# Designing a minibinder against excinuclease ABC subunit C

The target was excinuclease ABC subunit C from Pontibacter, possibly a single domain of it.

Target sequence: MQVHEPHYFVYIFGDQPREDVEIGIAGNLQHLAHTKEAPAPHKAPPAKLVYYEHYKVEDEALNRERQLRDGTRDATYQLIESMNPNWLDLSDTLED

Starting binder sequence: NPYDRAIRNFEFLFDLVREAAESGDEERFERAYRRFRNFLEDVIENKEAELEREGGDEELRRYIRRMRRLLRRLRRFHRRVIRRFRRQQ

Predicted complex (target, then binder):
């Protein structure tokens, strides 16, 4: 795989199983996962990368992000658990 | 289908292991291999336990078979790369 190929990731950050999650899109998932730091002062955003999908085309990633944001909490949890049933921090599978 | 998406994600993680192998850095490669292997084994164990509890889910059976095939490919790849490193010493 070429290091310079375009990469778009639809990601989900979480913490404890089946609690609040944050859905987003990034071009460099390894950087995002390893540089995420202390949260904002009043409420900590979820800090663990619990799910992602890789895309080579930005429009596909954007459409998928919208689809996930429009989905139910249960659908999102089931999606996470299909790949990551123990809600592990997937940044551990990515190099810094 | 969530299982199809998960398999694509595992293939991406496998590509990261291939990149580590291409670097020529054996320690980097071993770390990348162990991280992905351990993660994939954990998912397989969890899904096999789920299958045993619920039985009869053909999509889950297929998913487990695909993950096991991927794990075999990963282990074969690891052996090839290690033999290559030993030949270069």
């Amino acid at each position: 795989m070429q290091v310079h190929e375009p990469h778009y990731f639809v990601y989900i950050f979480g913490d404890q199983p089946r609690e609040d999650v944050e859905i987003g899109i990034a071009g460099n998932l390894q950087h995002l996962a390893h540089t995420k730091e202390a949260p904002a002062p009043h409420k900590a955003p979820p800090a663990k990368l619990v799910y992602y999908e890789h895309y080579k085309v930005e429009d596909e990633a954007l459409n998928r992000e919208r689809q996930l944001r429009d989905g139910t909490r249960d659908a999102t949890y089931q999606l996470i658990e299909s790949m990551n049933p123990n809600w592990l921090d997937l940044s551990d599978t990515l190099e810094d | 289908n969530p299982y199809d998406r998960a398999i694509r994600n595992f293939e991406f993680l496998f590509d990261l292991v291939r990149e580590a192998a291409e670097s020529g850095d054996e320690e980097r490669f071993e770390r990348a291999y162990r991280r992905f292997r351990n993660f994939l084994e954990d998912v397989i164990e969890n899904k096999e336990a789920e299958l045993e509890r619920e039985g009869g889910d053909e999509e889950l059976r297929r998913y487990i078979r695909r993950m096991r095939r991927l794990l075999r490919r990963l282990r074969r790849f690891h052996r090839r790369v290690i033999r290559r490193f030993r030949r270069q010493q």

All structures and binding outcomes here were predicted from a modeled interface, and none was measured.

## Helices 1 and 2 across the target's face

In step 1, the binder edit R35K left predicted binding essentially unchanged, and the starting design remained the incumbent. The arginine, on helix 2, had only grazed target residues D92 to E95, and lysine lay just as loosely against target D92 and D96. Both offered a positive charge to this acidic stretch, which may be why they were interchangeable.

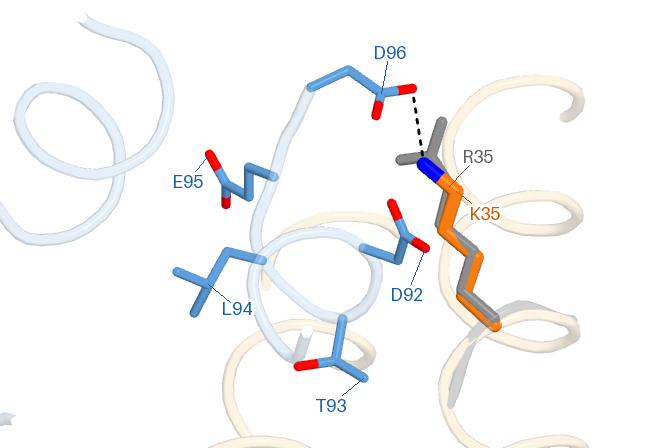
R35K beside target D92 to D96, with the old side chain in gray, the new one in orange and target residues in blue. Dashes in these pictures mark polar contacts in a single prediction; the text follows the consensus of the predictions, so the two can differ.

Step 2, R5D+N9I+L13Y, was predicted to impair binding severely. On helix 1, binder R5 had formed a salt bridge with target E53, binder N9 had hydrogen-bonded to the backbone of target Y52, and binder L13 had rested against target Y52 and T93. The variant could not be placed reliably. Charge reversal, a missing amide and added bulk were all plausible causes.

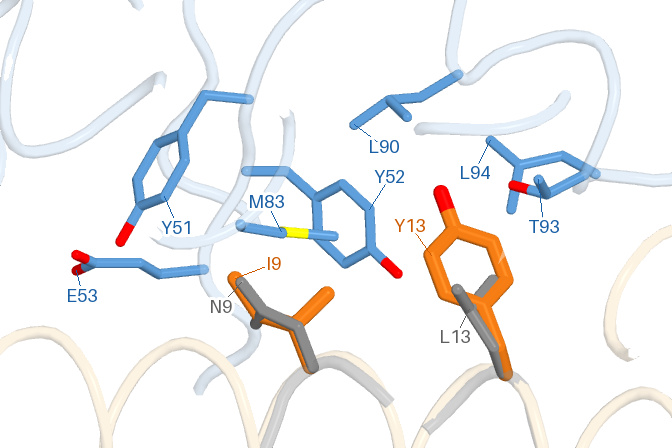
N9I and L13Y laid onto the earlier design's pose, near target Y52, E53, M83 and T93.

Predicted affinity stayed about level with N46L in step 3, and the edit was not kept. Leucine preserved this helix 2 position's contact with target P85 and also reached target N86. Binder D42 lost its hydrogen bond to target N86, while binder R31 gained a salt bridge with target D96. These changes may have been minor or may have offset each other.

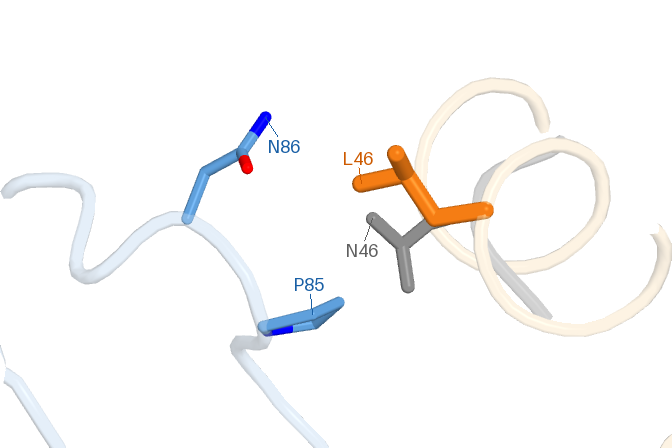
N46L next to target P85 and N86.

V43F, in step 4, was expected to reduce affinity sharply. The helix 2 valine had sat against target P85, and phenylalanine touched target M83 as well. However, binder Y3 came away from target S82, and binder D42 lost its bond to target N86. The ring was probably too bulky to fit without disturbing its neighbors.

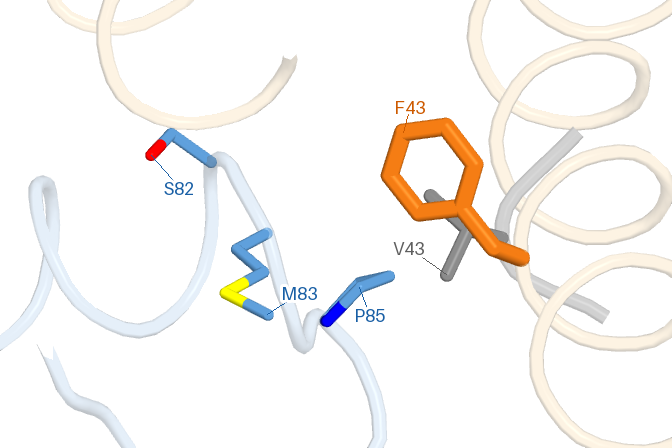
V43F with target S82, M83 and P85.

Step 5 introduced P2Q, with no appreciable change in predicted binding. Proline, at the start of helix 1, had skimmed target L79 and S82. Glutamine made fuller contact with that serine, apparently to little effect, and the incumbent stayed.

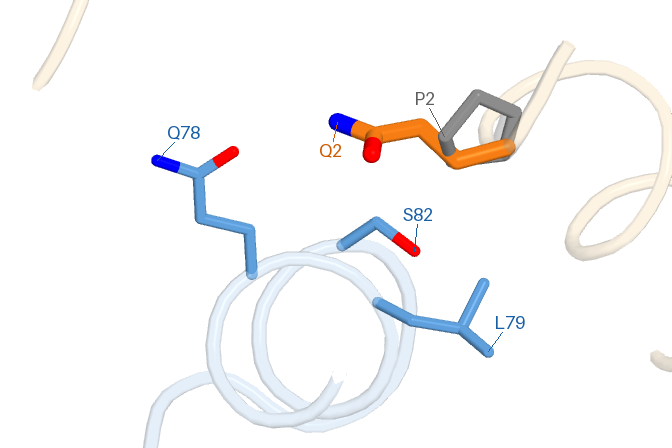
P2Q near target Q78, L79 and S82.

Predicted affinity was far lower for R5E+F12K+L16D in step 6. Binder F12 had nestled against target F9, Y52 and H54, while binder L16 had lain at the fringe near target Q30, T93 and L94. No dependable bound structure emerged for the variant. Glutamate at binder position 5 could have repelled target E53, and charging two hydrophobic positions could have made helix 1 harder to bury.

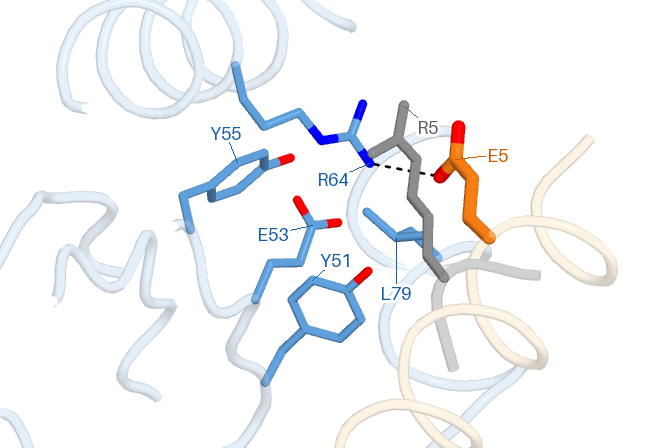
R5E among target Y51, E53, Y55, R64 and L79.

## The surface around target M83 and the aromatic strands

Step 7, R35M+D42E+K47M, was far inferior by the score. On helix 2, binder M35 met target D92, and binder E42 kept the hydrogen bond to target N86 while reaching target L88. Binder M47 lay against target S82 and P85 but lacked lysine's bond to the backbone of target E81. Elsewhere, despite some gains, binder F12, L13 and F39 lost contact with target H54, Y52 and M83, respectively. This suggested a poorer central fit, though no single edit could be blamed.

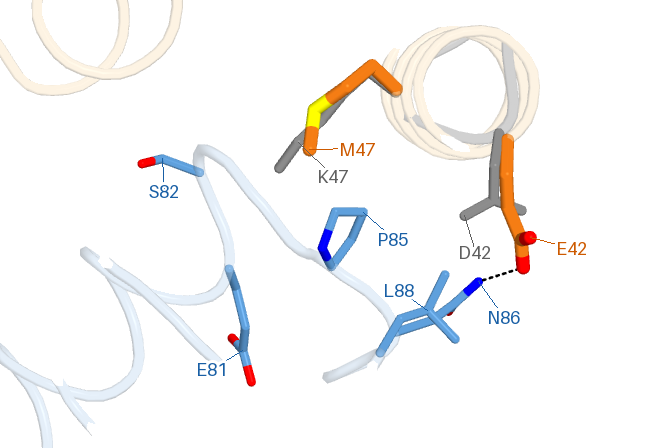
K47M and D42E along target E81, S82, P85, N86 and L88.

In step 8, F39S greatly reduced predicted binding. The helix 2 phenylalanine had spanned target M83, L90 and T93, whereas serine scarcely reached the threonine. The bond from binder D42 to target N86 also disappeared. A small polar side chain presumably left this largely hydrophobic patch uncovered.

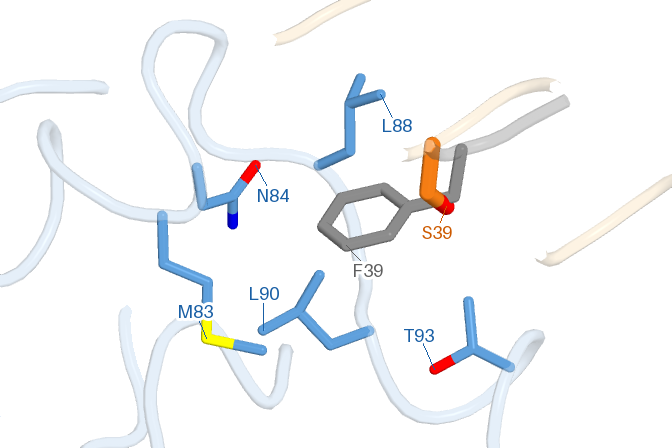
F39S facing target M83, N84, L88, L90 and T93.

F10Y+L16R+R31K, in step 9, was expected to reduce affinity substantially. The edited sites changed little: binder Y10 still lay on target M83, binder R16 brushed target Q30, and binder position 31 still had no lasting partner. Elsewhere on helix 1, binder Y3 left target S82 and binder R5 lost its hydrogen bond to target Y55. The helix may have shifted, but the contacts did not reveal which edit was responsible.

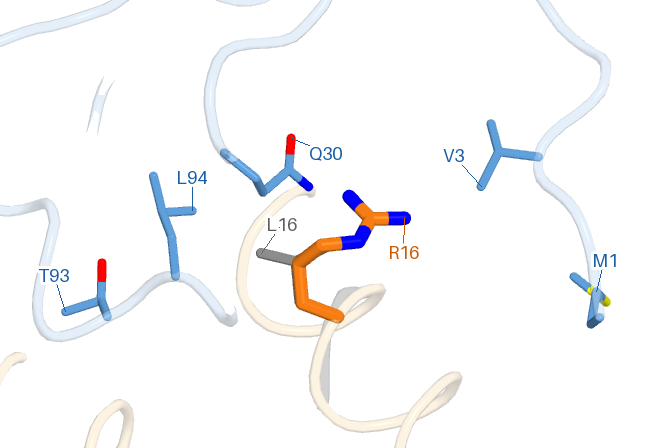
L16R near target M1, V3, Q30, T93 and L94.

With F12I alone in step 10, predicted affinity was much lower. Phenylalanine had engaged the target's strand residues F9, Y52 and H54, and isoleucine retained only the histidine. Binder D42 also lost its bond to target N86. Hydrophobicity alone seemed insufficient here, since a branched side chain lacks the reach and flat face that a ring offers to other aromatics.

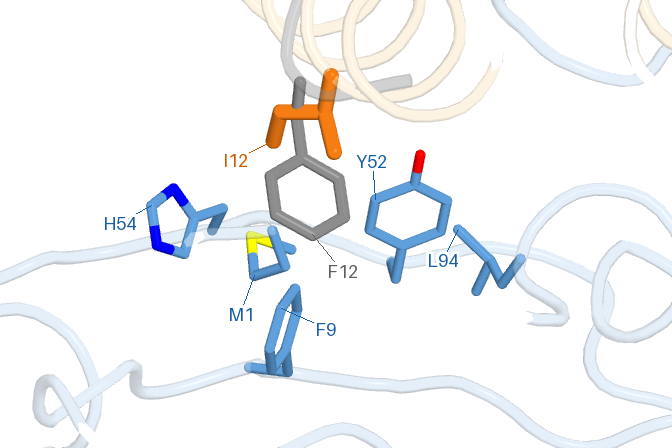
F12I beside target F9, Y52 and H54.

## Target S82 and P85, and the neighboring helix 1 face

Step 11, D15E+R37K+K47R, was predicted to impair binding heavily. Binder positions 15 and 37 had no persistent target contact before or after. Binder K47 had bonded to the backbone of target E81 and leaned on target S82, but arginine only skirted them, and binder F12 lost target H54. Other contacts formed and every charge was conserved, so the size of the drop was only partly explained.

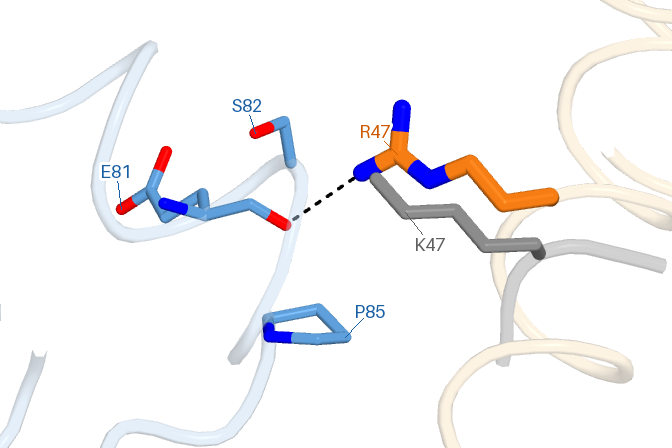
K47R near target E81, S82 and P85.

Step 12, K47F, was predicted to improve binding, and this variant became the incumbent. Phenylalanine gave up the hydrogen bond to target E81 but settled against both target S82 and P85, while binder R35 drew closer to target D92. Aromatic rings sit well against proline, and that nonpolar contact may have been worth more than a hydrogen bond in competition with water.

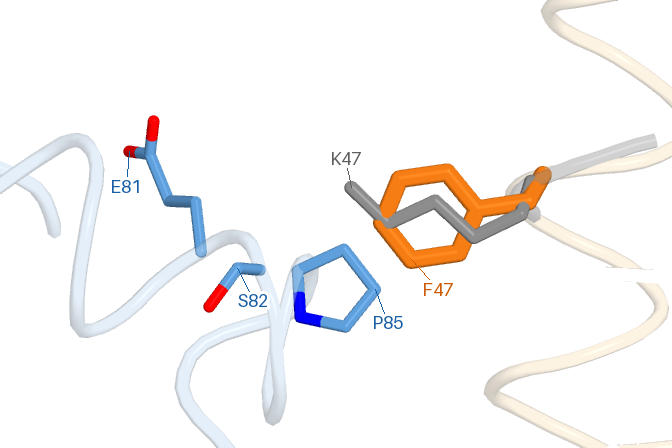
K47F near target E81, S82 and P85.

Against the new incumbent, F12K+L13P+M67L was inferior by the score in step 13. Of the target's aromatic cluster, binder K12 held only target F9. Binder P13 made only glancing contact with target Y52 and T93, where leucine had fitted closely, and binder F39 lost target M83. Binder position 67, on helix 3, stayed out of steady contact. Both the missing ring and proline's tendency to distort a helix could have contributed.

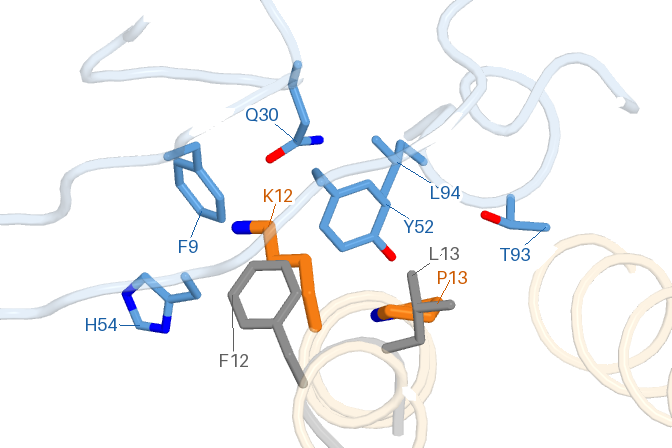
F12K and L13P with target F9, Y52, H54 and T93.

Predicted binding was greatly reduced by A6T+D15E+F47M in step 14. On helix 1, threonine kept alanine's contact with target M83 and added a hydrogen bond to target S82, while binder E15 had no stable partner. Binder M47 still touched target P85 but no longer target S82. Removing the ring or crowding binder position 6 might have been the cause; either way, an extra hydrogen bond did not ensure a better prediction.

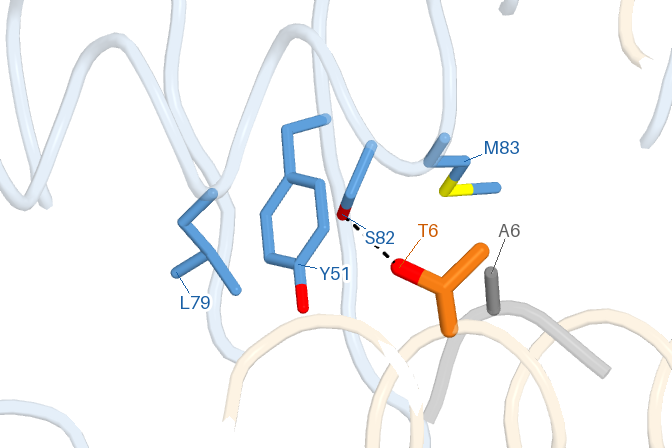
A6T among target Y51, L79, S82 and M83.

Step 15, F12V, gave lower predicted affinity. Valine stayed against target Y52 but lost target F9 and H54, and among other adjustments binder F39 parted from target M83. As with isoleucine, the smaller side chain appeared unable to span the aromatic cluster.

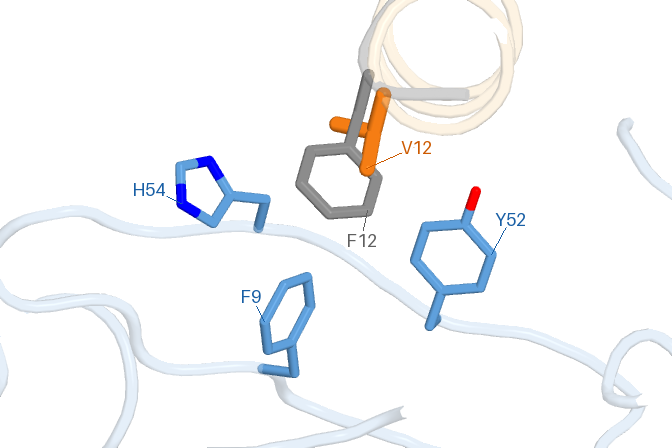
F12V beside target F9, Y52 and H54.

## The edges near target D92 and L79

R35I+F47L+Y63H, in step 16, was far inferior by the score. In the incumbent, binder R35 had touched target D92, binder F47 had covered target S82 and P85, and binder Y63 had reached from helix 3 to bond with the backbone of target S82. The variant's placement was too uncertain to assign new contacts. Shortening both aromatic side chains beside that serine was one possible explanation.

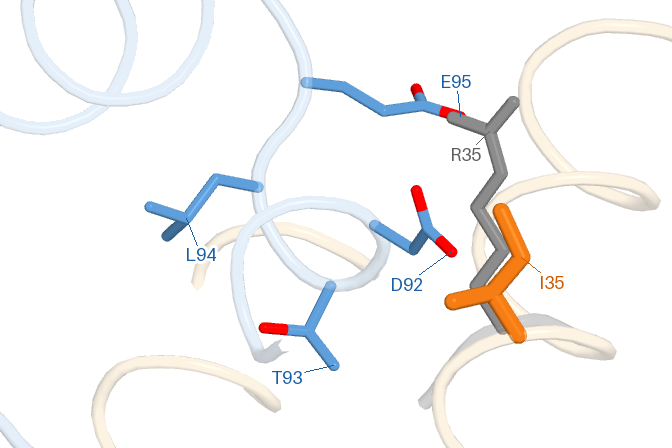
R35I near target D92, T93, L94 and E95.

P2I+R5Q+N46H, in step 17, was expected to enhance affinity, and all three edits joined K47F in the incumbent. Binder I2 lay along target Q78, L79 and S82, a helical surface that proline had hardly reached. Binder Q5 still touched target E53, giving up the salt bridge and the bond to target Y55 but also removing a positive charge from beside target R64. Binder H46 stayed on target P85.

Elsewhere, binder N9 gained a hydrogen bond to target Y51, binder A6 left target M83, and binder L13 and F39 left target T93. Better nonpolar coverage and relief of charge repulsion were both reasonable explanations, but none of the edits was tried alone.

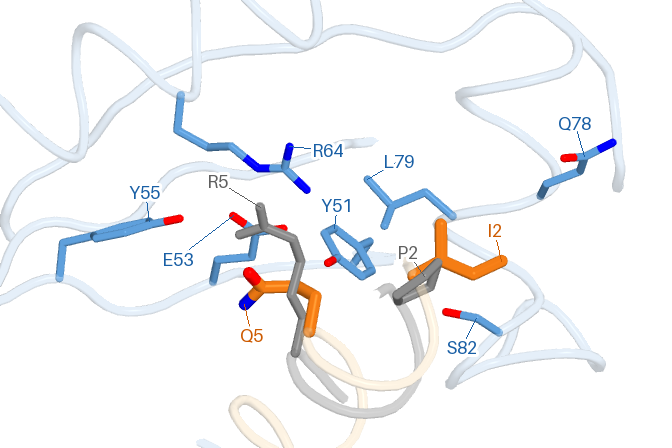
R5Q and P2I with target E53, Y55, R64, Q78, L79 and S82.

In step 18, R35L left predicted binding about the same and was not retained. Arginine had hydrogen-bonded to the backbone of target D92, whereas leucine simply rested against target D92 and T93. Binder L13 regained target T93 and binder F39 met target N84, while binder I2 lost target Q78. Together with R35K, this suggested that the position tolerated quite different side chains.

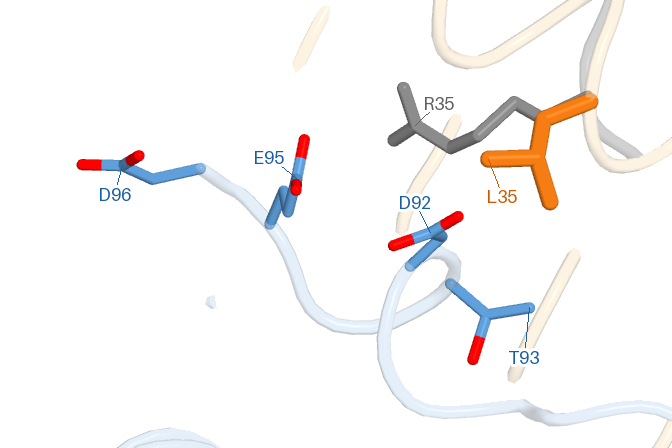
R35L near target D92, T93, E95 and D96.

## The interface as a whole

The best design carried P2I+R5Q+N46H+K47F, and its predicted affinity was far higher than that of the starting design. Its interface was modeled with confidence.

Final binder sequence: NIYDQAIRNFEFLFDLVREAAESGDEERFERAYRRFRNFLEDVIEHFEAELEREGGDEELRRYIRRMRRLLRRLRRFHRRVIRRFRRQQ

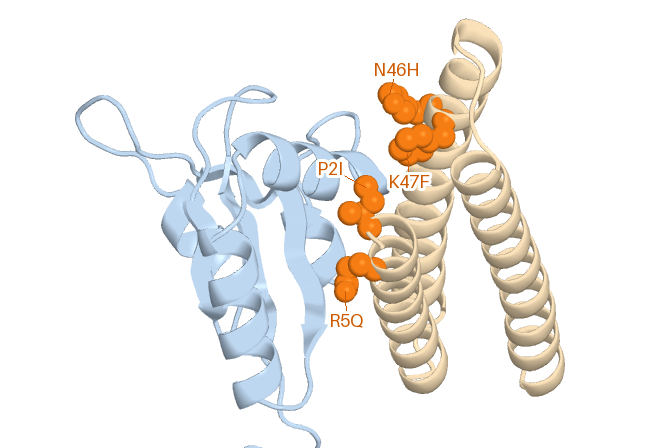
The final complex, with the target in pale blue, the binder in pale orange and side chains that differ from the start as orange spheres.

The predictions favored aromatic side chains at three binder positions, each supported by single edits: F12 against target F9, Y52 and H54; F39 over target M83 and L90; and F47 beside target S82, near the target's P85 loop. At binder position 43 they preferred compact valine to phenylalanine. As a group, they also favored hydrophobic I2, neutral Q5 and H46 on the binder.

The best design retained binder F10 against target M83, binder N9 bonded to target Y51 and Y52, and binder Y63 bonded to target S82, although their individual contributions were never isolated. Binder position 35 was permissive, accepting arginine, lysine or leucine.

The predictions argued against replacing the rings at binder positions 12 and 39 with smaller or polar side chains, and against a bulky ring at position 43. More tentatively, because the evidence came from combined edits, they disfavored an acid at binder position 5 near target E53, a charge at binder position 16 and a proline in the middle of helix 1.